# A nanobody against UPF0235 protein C7378_2053

The target is UPF0235 protein C7378_2053, from Terriglobia.

Target sequence: MSRFKSAENSAELRARLVREGSLILEIKVIPRAPVSGVAERMANGALKIKVAAPPEKGKANDEVCAVLAEYLDVPKRNVEVMLGHTSHQKRVRVVI

Starting nanobody, numbered sequentially along the chain: EVQLVESGGGLVQAGGSLRLSCVASGITLKGSRNAWYRQPPGNERDWVATIFNDVTVEADSVKGRFTVSRDNAKNTLYLQMNSLEPEDTATYYCWDQYKKIWGQGTLVTVSS

In silico complex, binder last:
């Protein structure tokens, strides 16, 4: 059940990325999670991302970029936090 | 020398099919974002389809009829065009985003 929904969500975002060449994503971070990964898309359109790292000194930002890069099948350097570097709510840009 | 060369265009009756090829030399298509565009006579160049890795997207006007694909071993981009309509008449161009280069185009004419 959740595996199908997760795969369907990544496919829609991957298609939009390929069509447009870039994405701007609103991210809500859930820190100190047992396993890192994309959890779900929230009702307001934001993407909920679980990170294992503690929320300090950019470690959560690095992990967010790594999780999104794997989720979208792009190199990590193509993923950049634009806003919210010290917030659980972040704006992230992906470019291909 | 870096170039993209399209081929496979021609005259075809409505309802017919064509397969366009775009052979790349001097660059590698694998890992790039590649696309097909078309320019109808007297009009601007319109986007048709794009491929990146294994993901493809097509314009709504051709979805279900046209399929973009890439053979990385042959360094070639393809456009399979089925159920062609007279409004598909255009010069078709391939595009590579990493080098920002166009091919010279191949003309497709669809007669009614």
């Amino acid at each position: 059940m959740s595996r199908f929904k997760s795969a369907e969500n990544s496919a829609e975002l991957r298609a939009r990325l390929v069509r447009e060449g870039s994405l701007i994503l609103e991210i809500k971070v859930i820190p100190r999670a047992p396993v890192s990964g994309v959890a779900e898309r929230m009702a307001n359109g934001a993407l909920k991302i679980k990170v294992a790292a503690p929320p300090e000194k950019g470690k959560a930002n690095d992990e967010v970029c790594a999780v999104l890069a794997e989720y979208l099948d792009v190199p990590k350097r193509n993923v950049e936090v634009m806003l919210g570097h010290t917030s659980h709510q972040k704006r992230v840009r992906v470019v291909i | 020398e870096v170039q993209l060369v399209e081929s496979g265009g021609g005259l075809v009756q409505a309802g017919g099919s064509l397969r366009l090829s775009c052979v790349a030399s001097g660059i590698t298509l694998k890992g790039s974002r590649n696309a097909w565009y078309r320019q109808p006579p007297g009009n601007e160049r319109d986007w048709v389809a794009t491929i990146f890795n294994d993901v493809t997207v097509e314009a709504d006007s051709v979805k279900g009829r046209f399929t973009v694909s890439r053979d990385n071993a042959k360094n070639t981009l393809y456009l399979q065009m089925n159920s062609l309509e007279p409004e598909d008449t255009a010069t078709y161009y391939c595009w590579d985003q990493y080098k920002k280069i166009w091919g010279q185009g191949t003309l497709v004419t669809v007669s009614s």

None of these nanobodies has been made or assayed, so all structures and binding effects are computed predictions.

## 1. Variant F52G/N53A

In the nanobody's CDR2, Phe52 rests against target Val18 and Ile96, while Asn53 hydrogen-bonds to target Asp73, including its backbone. Replacing them with glycine and alanine is predicted to impair binding. The variant has no reliable placement, probably because it gives up both a hydrophobic ring and a polar anchor. The starting design remains the parent sequence.

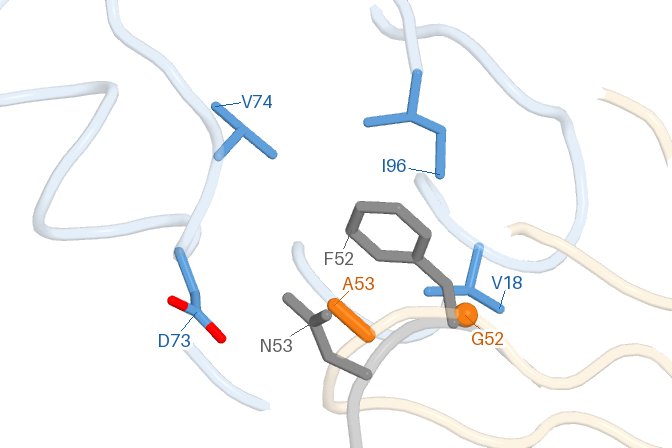
F52G/N53A laid onto the parent's pose, with old side chains gray, new ones orange, and target Val18, Asp73, Val74 and Ile96 blue. Throughout, dashed lines are the polar contacts of just the one model drawn; some don't hold up in repeat predictions, and the text doesn't count them.

## 2. Variant T50V/V57Q/E58N

These CDR2 positions face a target helix: Thr50 touches Val18, Val57 lies across Ala15, Val18 and Arg19, and Glu58 grazes Arg19. The modelled interaction gets weaker, and its geometry becomes uncertain. Polar glutamine may cover the helix less well than valine, though the other edits could contribute.

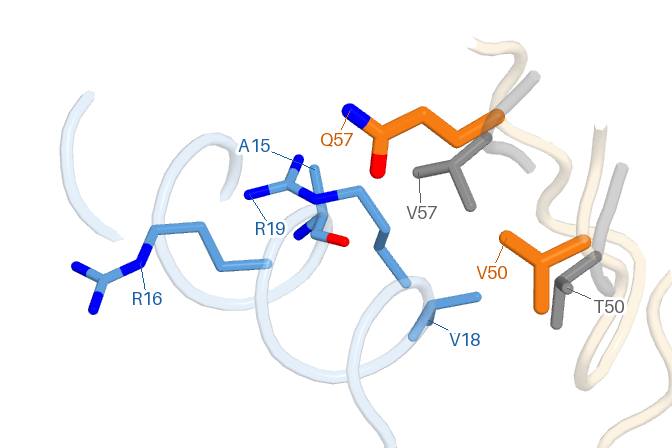
V57Q and T50V beside target Ala15, Arg16, Val18 and Arg19.

## 3. Variant T50I/I51Y

Binder Thr50 contacts target Val18, which neighbouring Ile51 only brushes. Enlarging both is predicted to diminish binding. No dependable pose emerges, perhaps because the extra bulk crowds the approach to the helix.

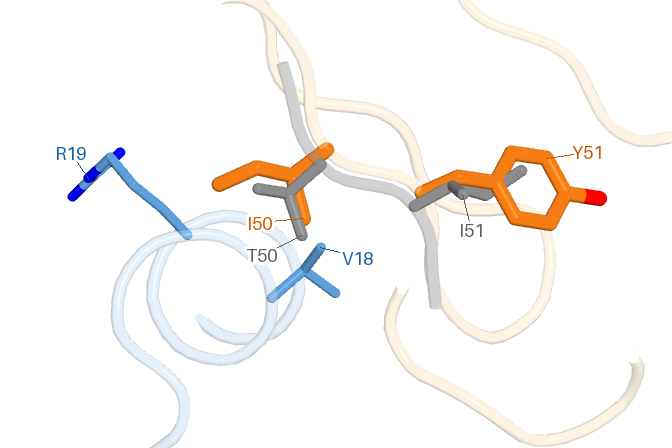
T50I/I51Y near target Val18 and Arg19.

## 4. Variant F52Y

This edit adds a hydroxyl to the binder ring that spans target Val18 and Ile96. It is predicted to improve binding, and the variant becomes the parent sequence. Tyr52 keeps both contacts. A polar tip may suit the edge of this hydrophobic patch, but no new contact accounts for the gain.

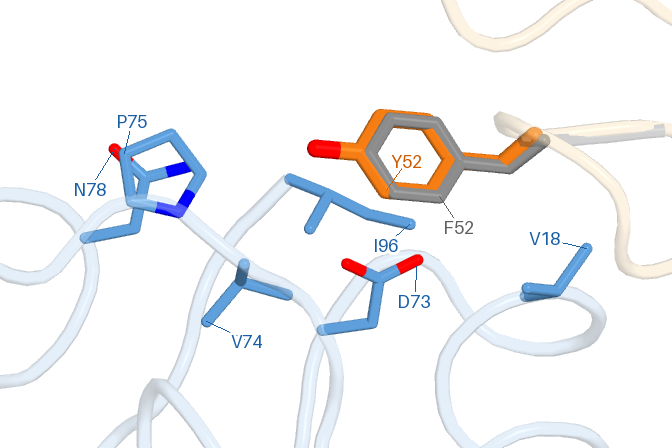
F52Y among target Val18, Asp73, Val74, Pro75, Asn78 and Ile96.

## 5. Variant T56A/Q97F

Thr56 in CDR2 has no stable target contact, whereas Gln97 in CDR3 hydrogen-bonds to the backbone of target Ile96. The modelled interaction gets stronger, and both edits are carried forward. Neither Ala56 nor Phe97 touches the target consistently, so the contacts leave the gain unexplained. The glutamine's hydrogen bond appears dispensable.

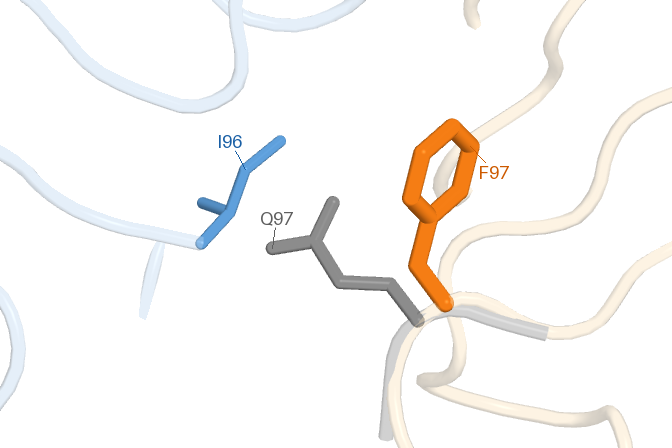
Q97F beside target Ile96.

## 6. Variant R33I/Y52F/E58G

Arg33 in CDR1 hydrogen-bonds to the backbone of target Val18 and Arg19 and leans against Ile96. Binder Tyr52 covers Val18 and Ile96, and Glu58 skims Arg19. The combination is predicted to be very damaging, with no settled pose. Isoleucine's side chain cannot replace arginine's hydrogen bonds, a likely cost on top of undoing the favorable F52Y.

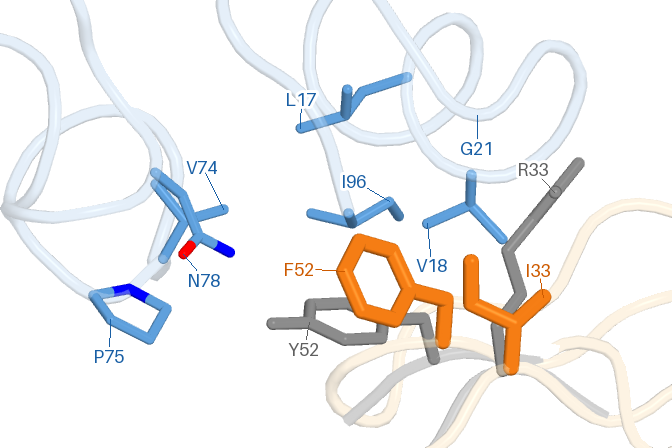
Y52F and R33I laid onto the parent's pose, near target Val18, Gly21 and Ile96.

## 7. Variant Y52M/V55W/V57E

All three binder residues meet target Val18, with Tyr52 also reaching Ile96, Val55 reaching Arg14, and Val57 reaching Ala15 and Arg19. Predicted binding falls sharply, and the nanobody cannot be placed with confidence. Losing a ring while adding bulk and charge plausibly disrupts the close nonpolar fit around Val18.

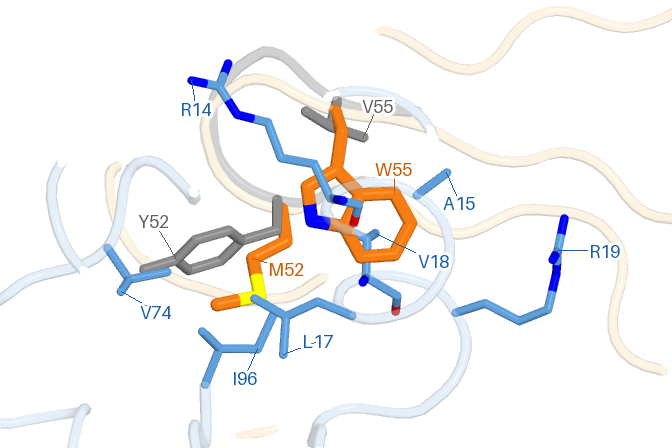
Y52M and V55W laid onto the parent's pose, with target Arg14, Val18 and Ile96.

## 8. Variant Y52T/N53S/D54A

These edits shorten three consecutive binder residues: Tyr52 over target Val18 and Ile96, Asn53 bonded to target Asp73, and Asp54, which lacks a steady partner. They are predicted to impair binding severely. The pose is unresolved, and as in variant 1, the smaller side chains probably fall short of the target.

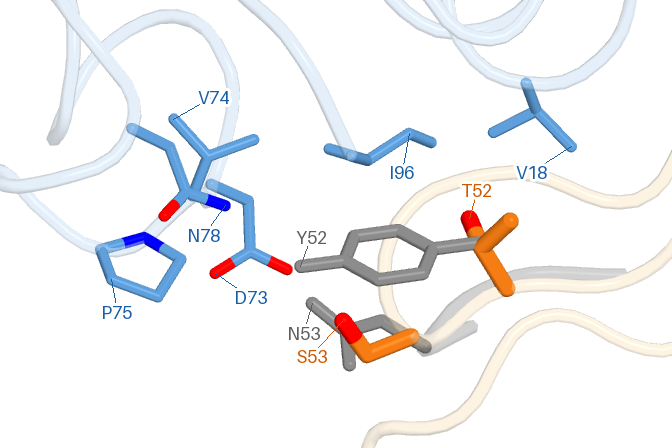
Y52T and N53S laid onto the parent's pose, near target Val18, Asp73 and Ile96.

## 9. Variant T50L/I51V

Binder Thr50 sits against target Val18, with Ile51 at the margin of that contact. The modelled interaction gets much weaker and loses its defined geometry. Valine, isoleucine and leucine at position 50 have now all appeared in poorer variants. Threonine's small size or hydroxyl may matter, although each replacement came with other edits.

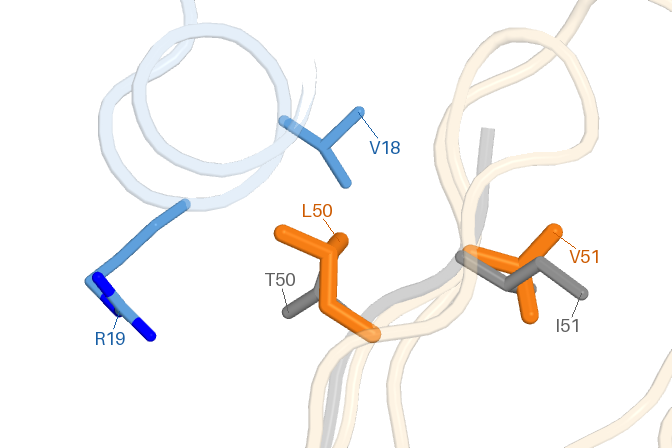
T50L/I51V laid onto the parent's pose, beside target Val18 and Arg19.

## 10. Variant R33K/I51L/V55Y

Binder Arg33 bonds to the backbone of target Val18 and Arg19, Ile51 brushes Val18, and Val55 touches Arg14 and Val18. The edits are predicted to diminish binding greatly, leaving no trustworthy pose. Lysine may not reproduce arginine's bonds, and tyrosine may be too large for valine's place.

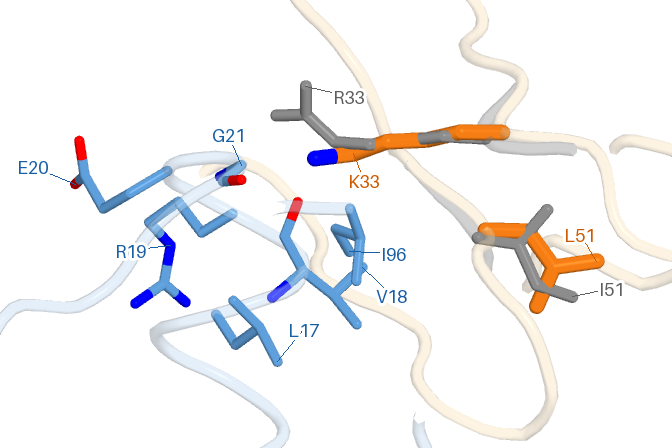
R33K and I51L laid onto the parent's pose, near target Val18, Arg19 and Ile96.

## 11. Variant R33S/T50Q/Y52W

Three binder residues around target Val18 change together: Arg33, which bonds to its backbone, and Thr50 and Tyr52, which nestle against it. The result is predicted to be highly damaging, and the arrangement of the complex is unclear. Serine is probably too short to reach the backbone, while the larger residues may crowd the site.

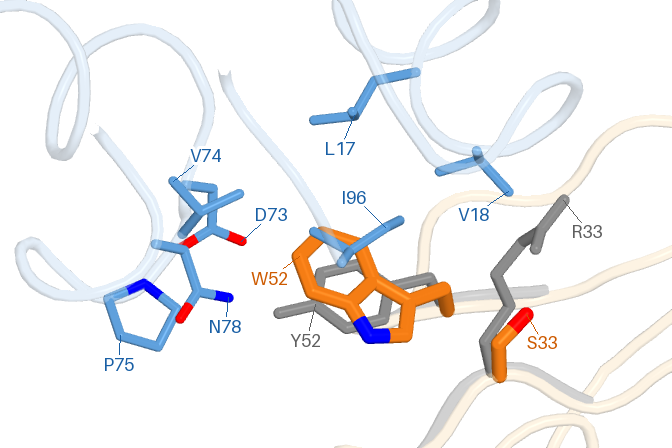
Y52W and R33S laid onto the parent's pose, with target Val18, Val74 and Ile96.

## 12. Variant R33M/I51H

Methionine replaces binder Arg33, the hydrogen-bond donor to target Val18 and Arg19, and histidine replaces Ile51, a marginal neighbour of Val18. The modelled interaction weakens drastically, with no convincing placement. Methionine is long and flexible but lacks donor groups, suggesting that length alone is insufficient here.

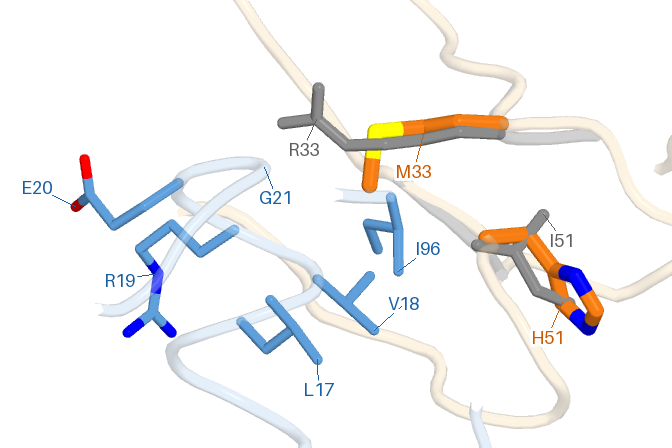
R33M/I51H laid onto the parent's pose, near target Val18, Arg19 and Ile96.

## 13. Variant R33K

Here lysine is the only change, replacing the binder arginine that engages the target's Val18–Arg19 backbone and Ile96. It is predicted to impair binding heavily, and no reliable pose remains. Because the charge is conserved, the likely requirement is arginine's flat guanidinium group, which can donate to neighbouring carbonyls near the helix end. This edit alone could explain the result of variant 10.

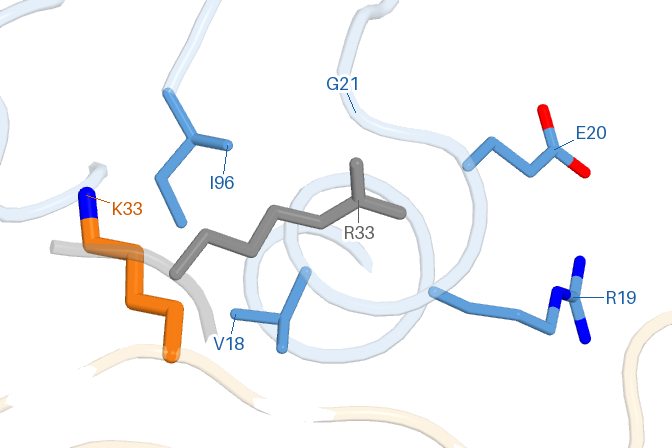
R33K beside target Val18, Arg19, Glu20, Gly21 and Ile96.

## 14. Variant V55T/Y98F

Binder Val55 lies against target Arg14 and Val18, and in the parent sequence Tyr98 of CDR3 contacts target Ile96. Adding a hydroxyl to the first and removing one from the second is predicted to be very damaging. The pose becomes uncertain. Threonine may bring an unsatisfied polar group into a nonpolar contact, but the two effects are not separated.

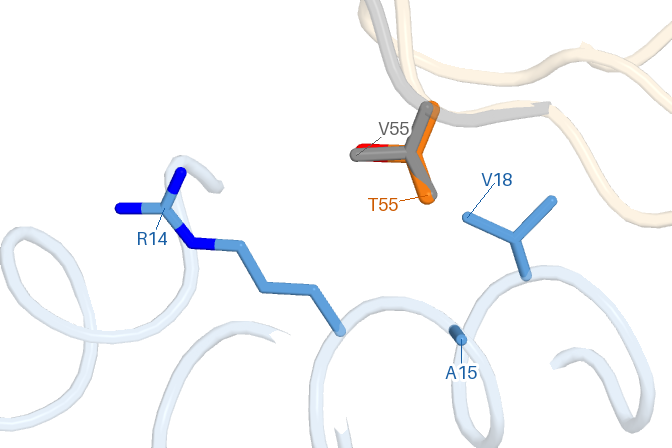
V55T laid onto the parent's pose, with target Arg14, Ala15 and Val18.

## 15. Variant N34V/N53Q/Y98Q

Asn34 in CDR1 has no steady target contact, binder Asn53 hydrogen-bonds to target Asp73, and binder Tyr98 touches target Ile96. Together the edits are predicted to boost binding, and this variant becomes the parent sequence.

Gln53 now rests against Asp73 without the hydrogen bonds, while Val34 and Gln98 make no lasting target contact. Unedited binder Asp54 gains a salt bridge with target Arg14. A small adjustment of CDR2 may allow this pairing, though no single edit can be credited. That Tyr98 can be spared also points tentatively to V55T as the problem in variant 14.

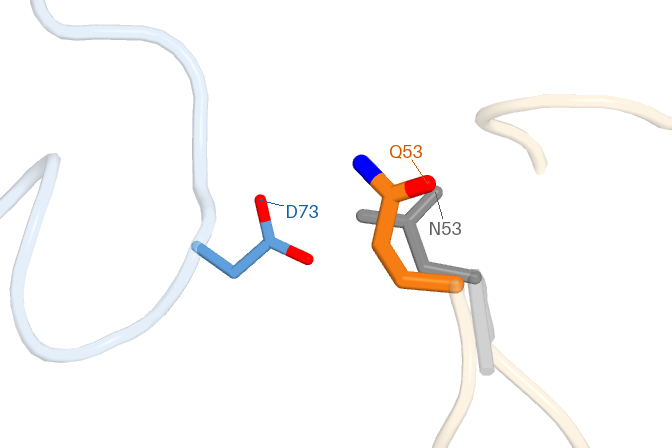
N53Q beside target Asp73.

## 16. Variant I51R

Binder Ile51, which only grazes target Val18, becomes a long, charged arginine. The edit is predicted to be tolerated, with essentially no change in binding, and the parent sequence stays as it is. Arg51 is just as peripheral, suggesting that this side chain contributes little to recognition.

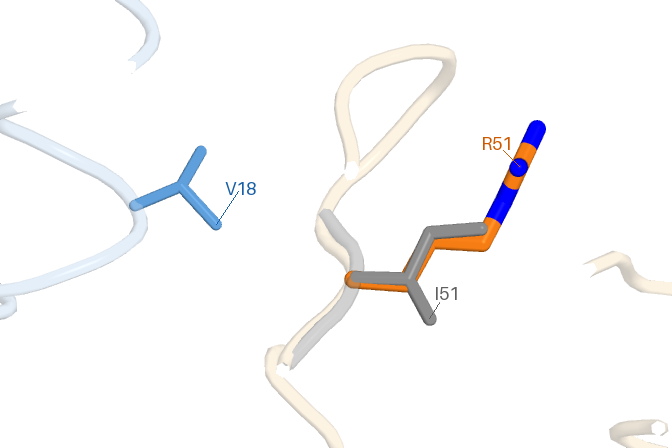
I51R near target Val18.

## 17. Variant Y52W

Tryptophan replaces the binder tyrosine spanning target Val18 and Ile96. The modelled interaction gets far weaker, so the edit is not kept. Trp52 retains both contacts and adds target Val74, but binder Gln53 loses touch with target Asp73. The larger ring probably displaces the loop, at a cost the extra contact does not repay.

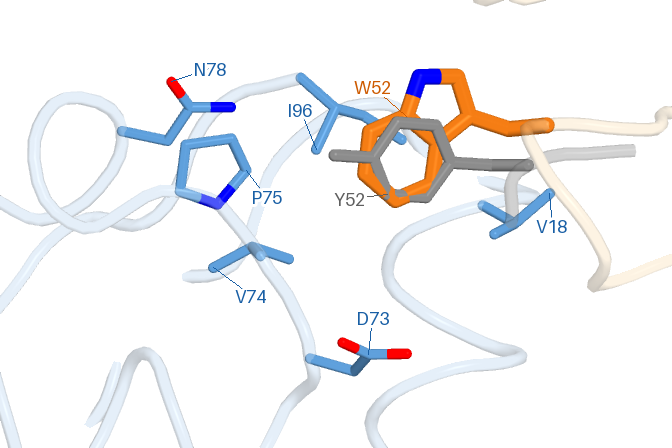
Y52W among target Val18, Asp73, Val74, Pro75, Asn78 and Ile96.

## What the predictions favor

The best design is variant 15, which carries N34V/F52Y/N53Q/T56A/Q97F/Y98Q. It has a confidently modelled interface and is predicted to bind far better than the starting nanobody.

Final sequence: EVQLVESGGGLVQAGGSLRLSCVASGITLKGSRVAWYRQPPGNERDWVATIYQDVAVEADSVKGRFTVSRDNAKNTLYLQMNSLEPEDTATYYCWDFQKKIWGQGTLVTVSS

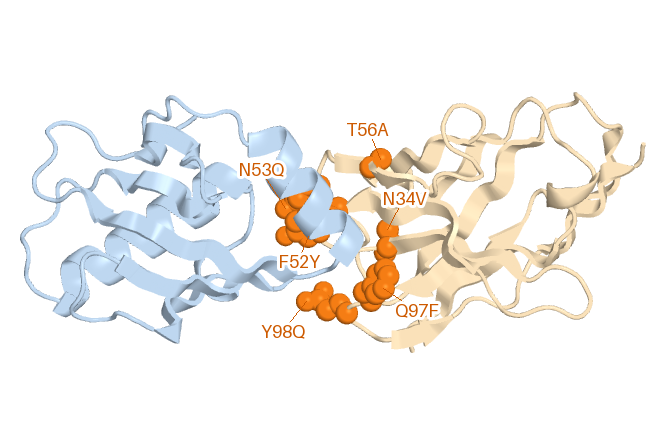
The whole final complex, with the target pale blue, the nanobody pale orange, and side chains that differ from the start as orange spheres.

The modelled interface centres on target Val18, its helix, and nearby Ile96. The clearest preferences are for arginine at binder position 33, bonding to the Val18–Arg19 backbone, and tyrosine at 52, covering Val18 and Ile96. Evidence from combined edits also favors compact side chains against the helix: threonine at 50 and valine at 55 and 57.

At the rim, the best design places Gln53 against target Asp73 and pairs Asp54 with target Arg14, although Asp54 also lies close to the like charge of Asp73. Binder position 51 accepts arginine, and steady target contacts from 97 and 98 appear unnecessary.

The predictions argue against replacing Arg33, even with lysine, and against tryptophan at 52. With less certainty, they also discourage losing the ring at 52 or putting bulkier or more polar side chains at 55 and 57.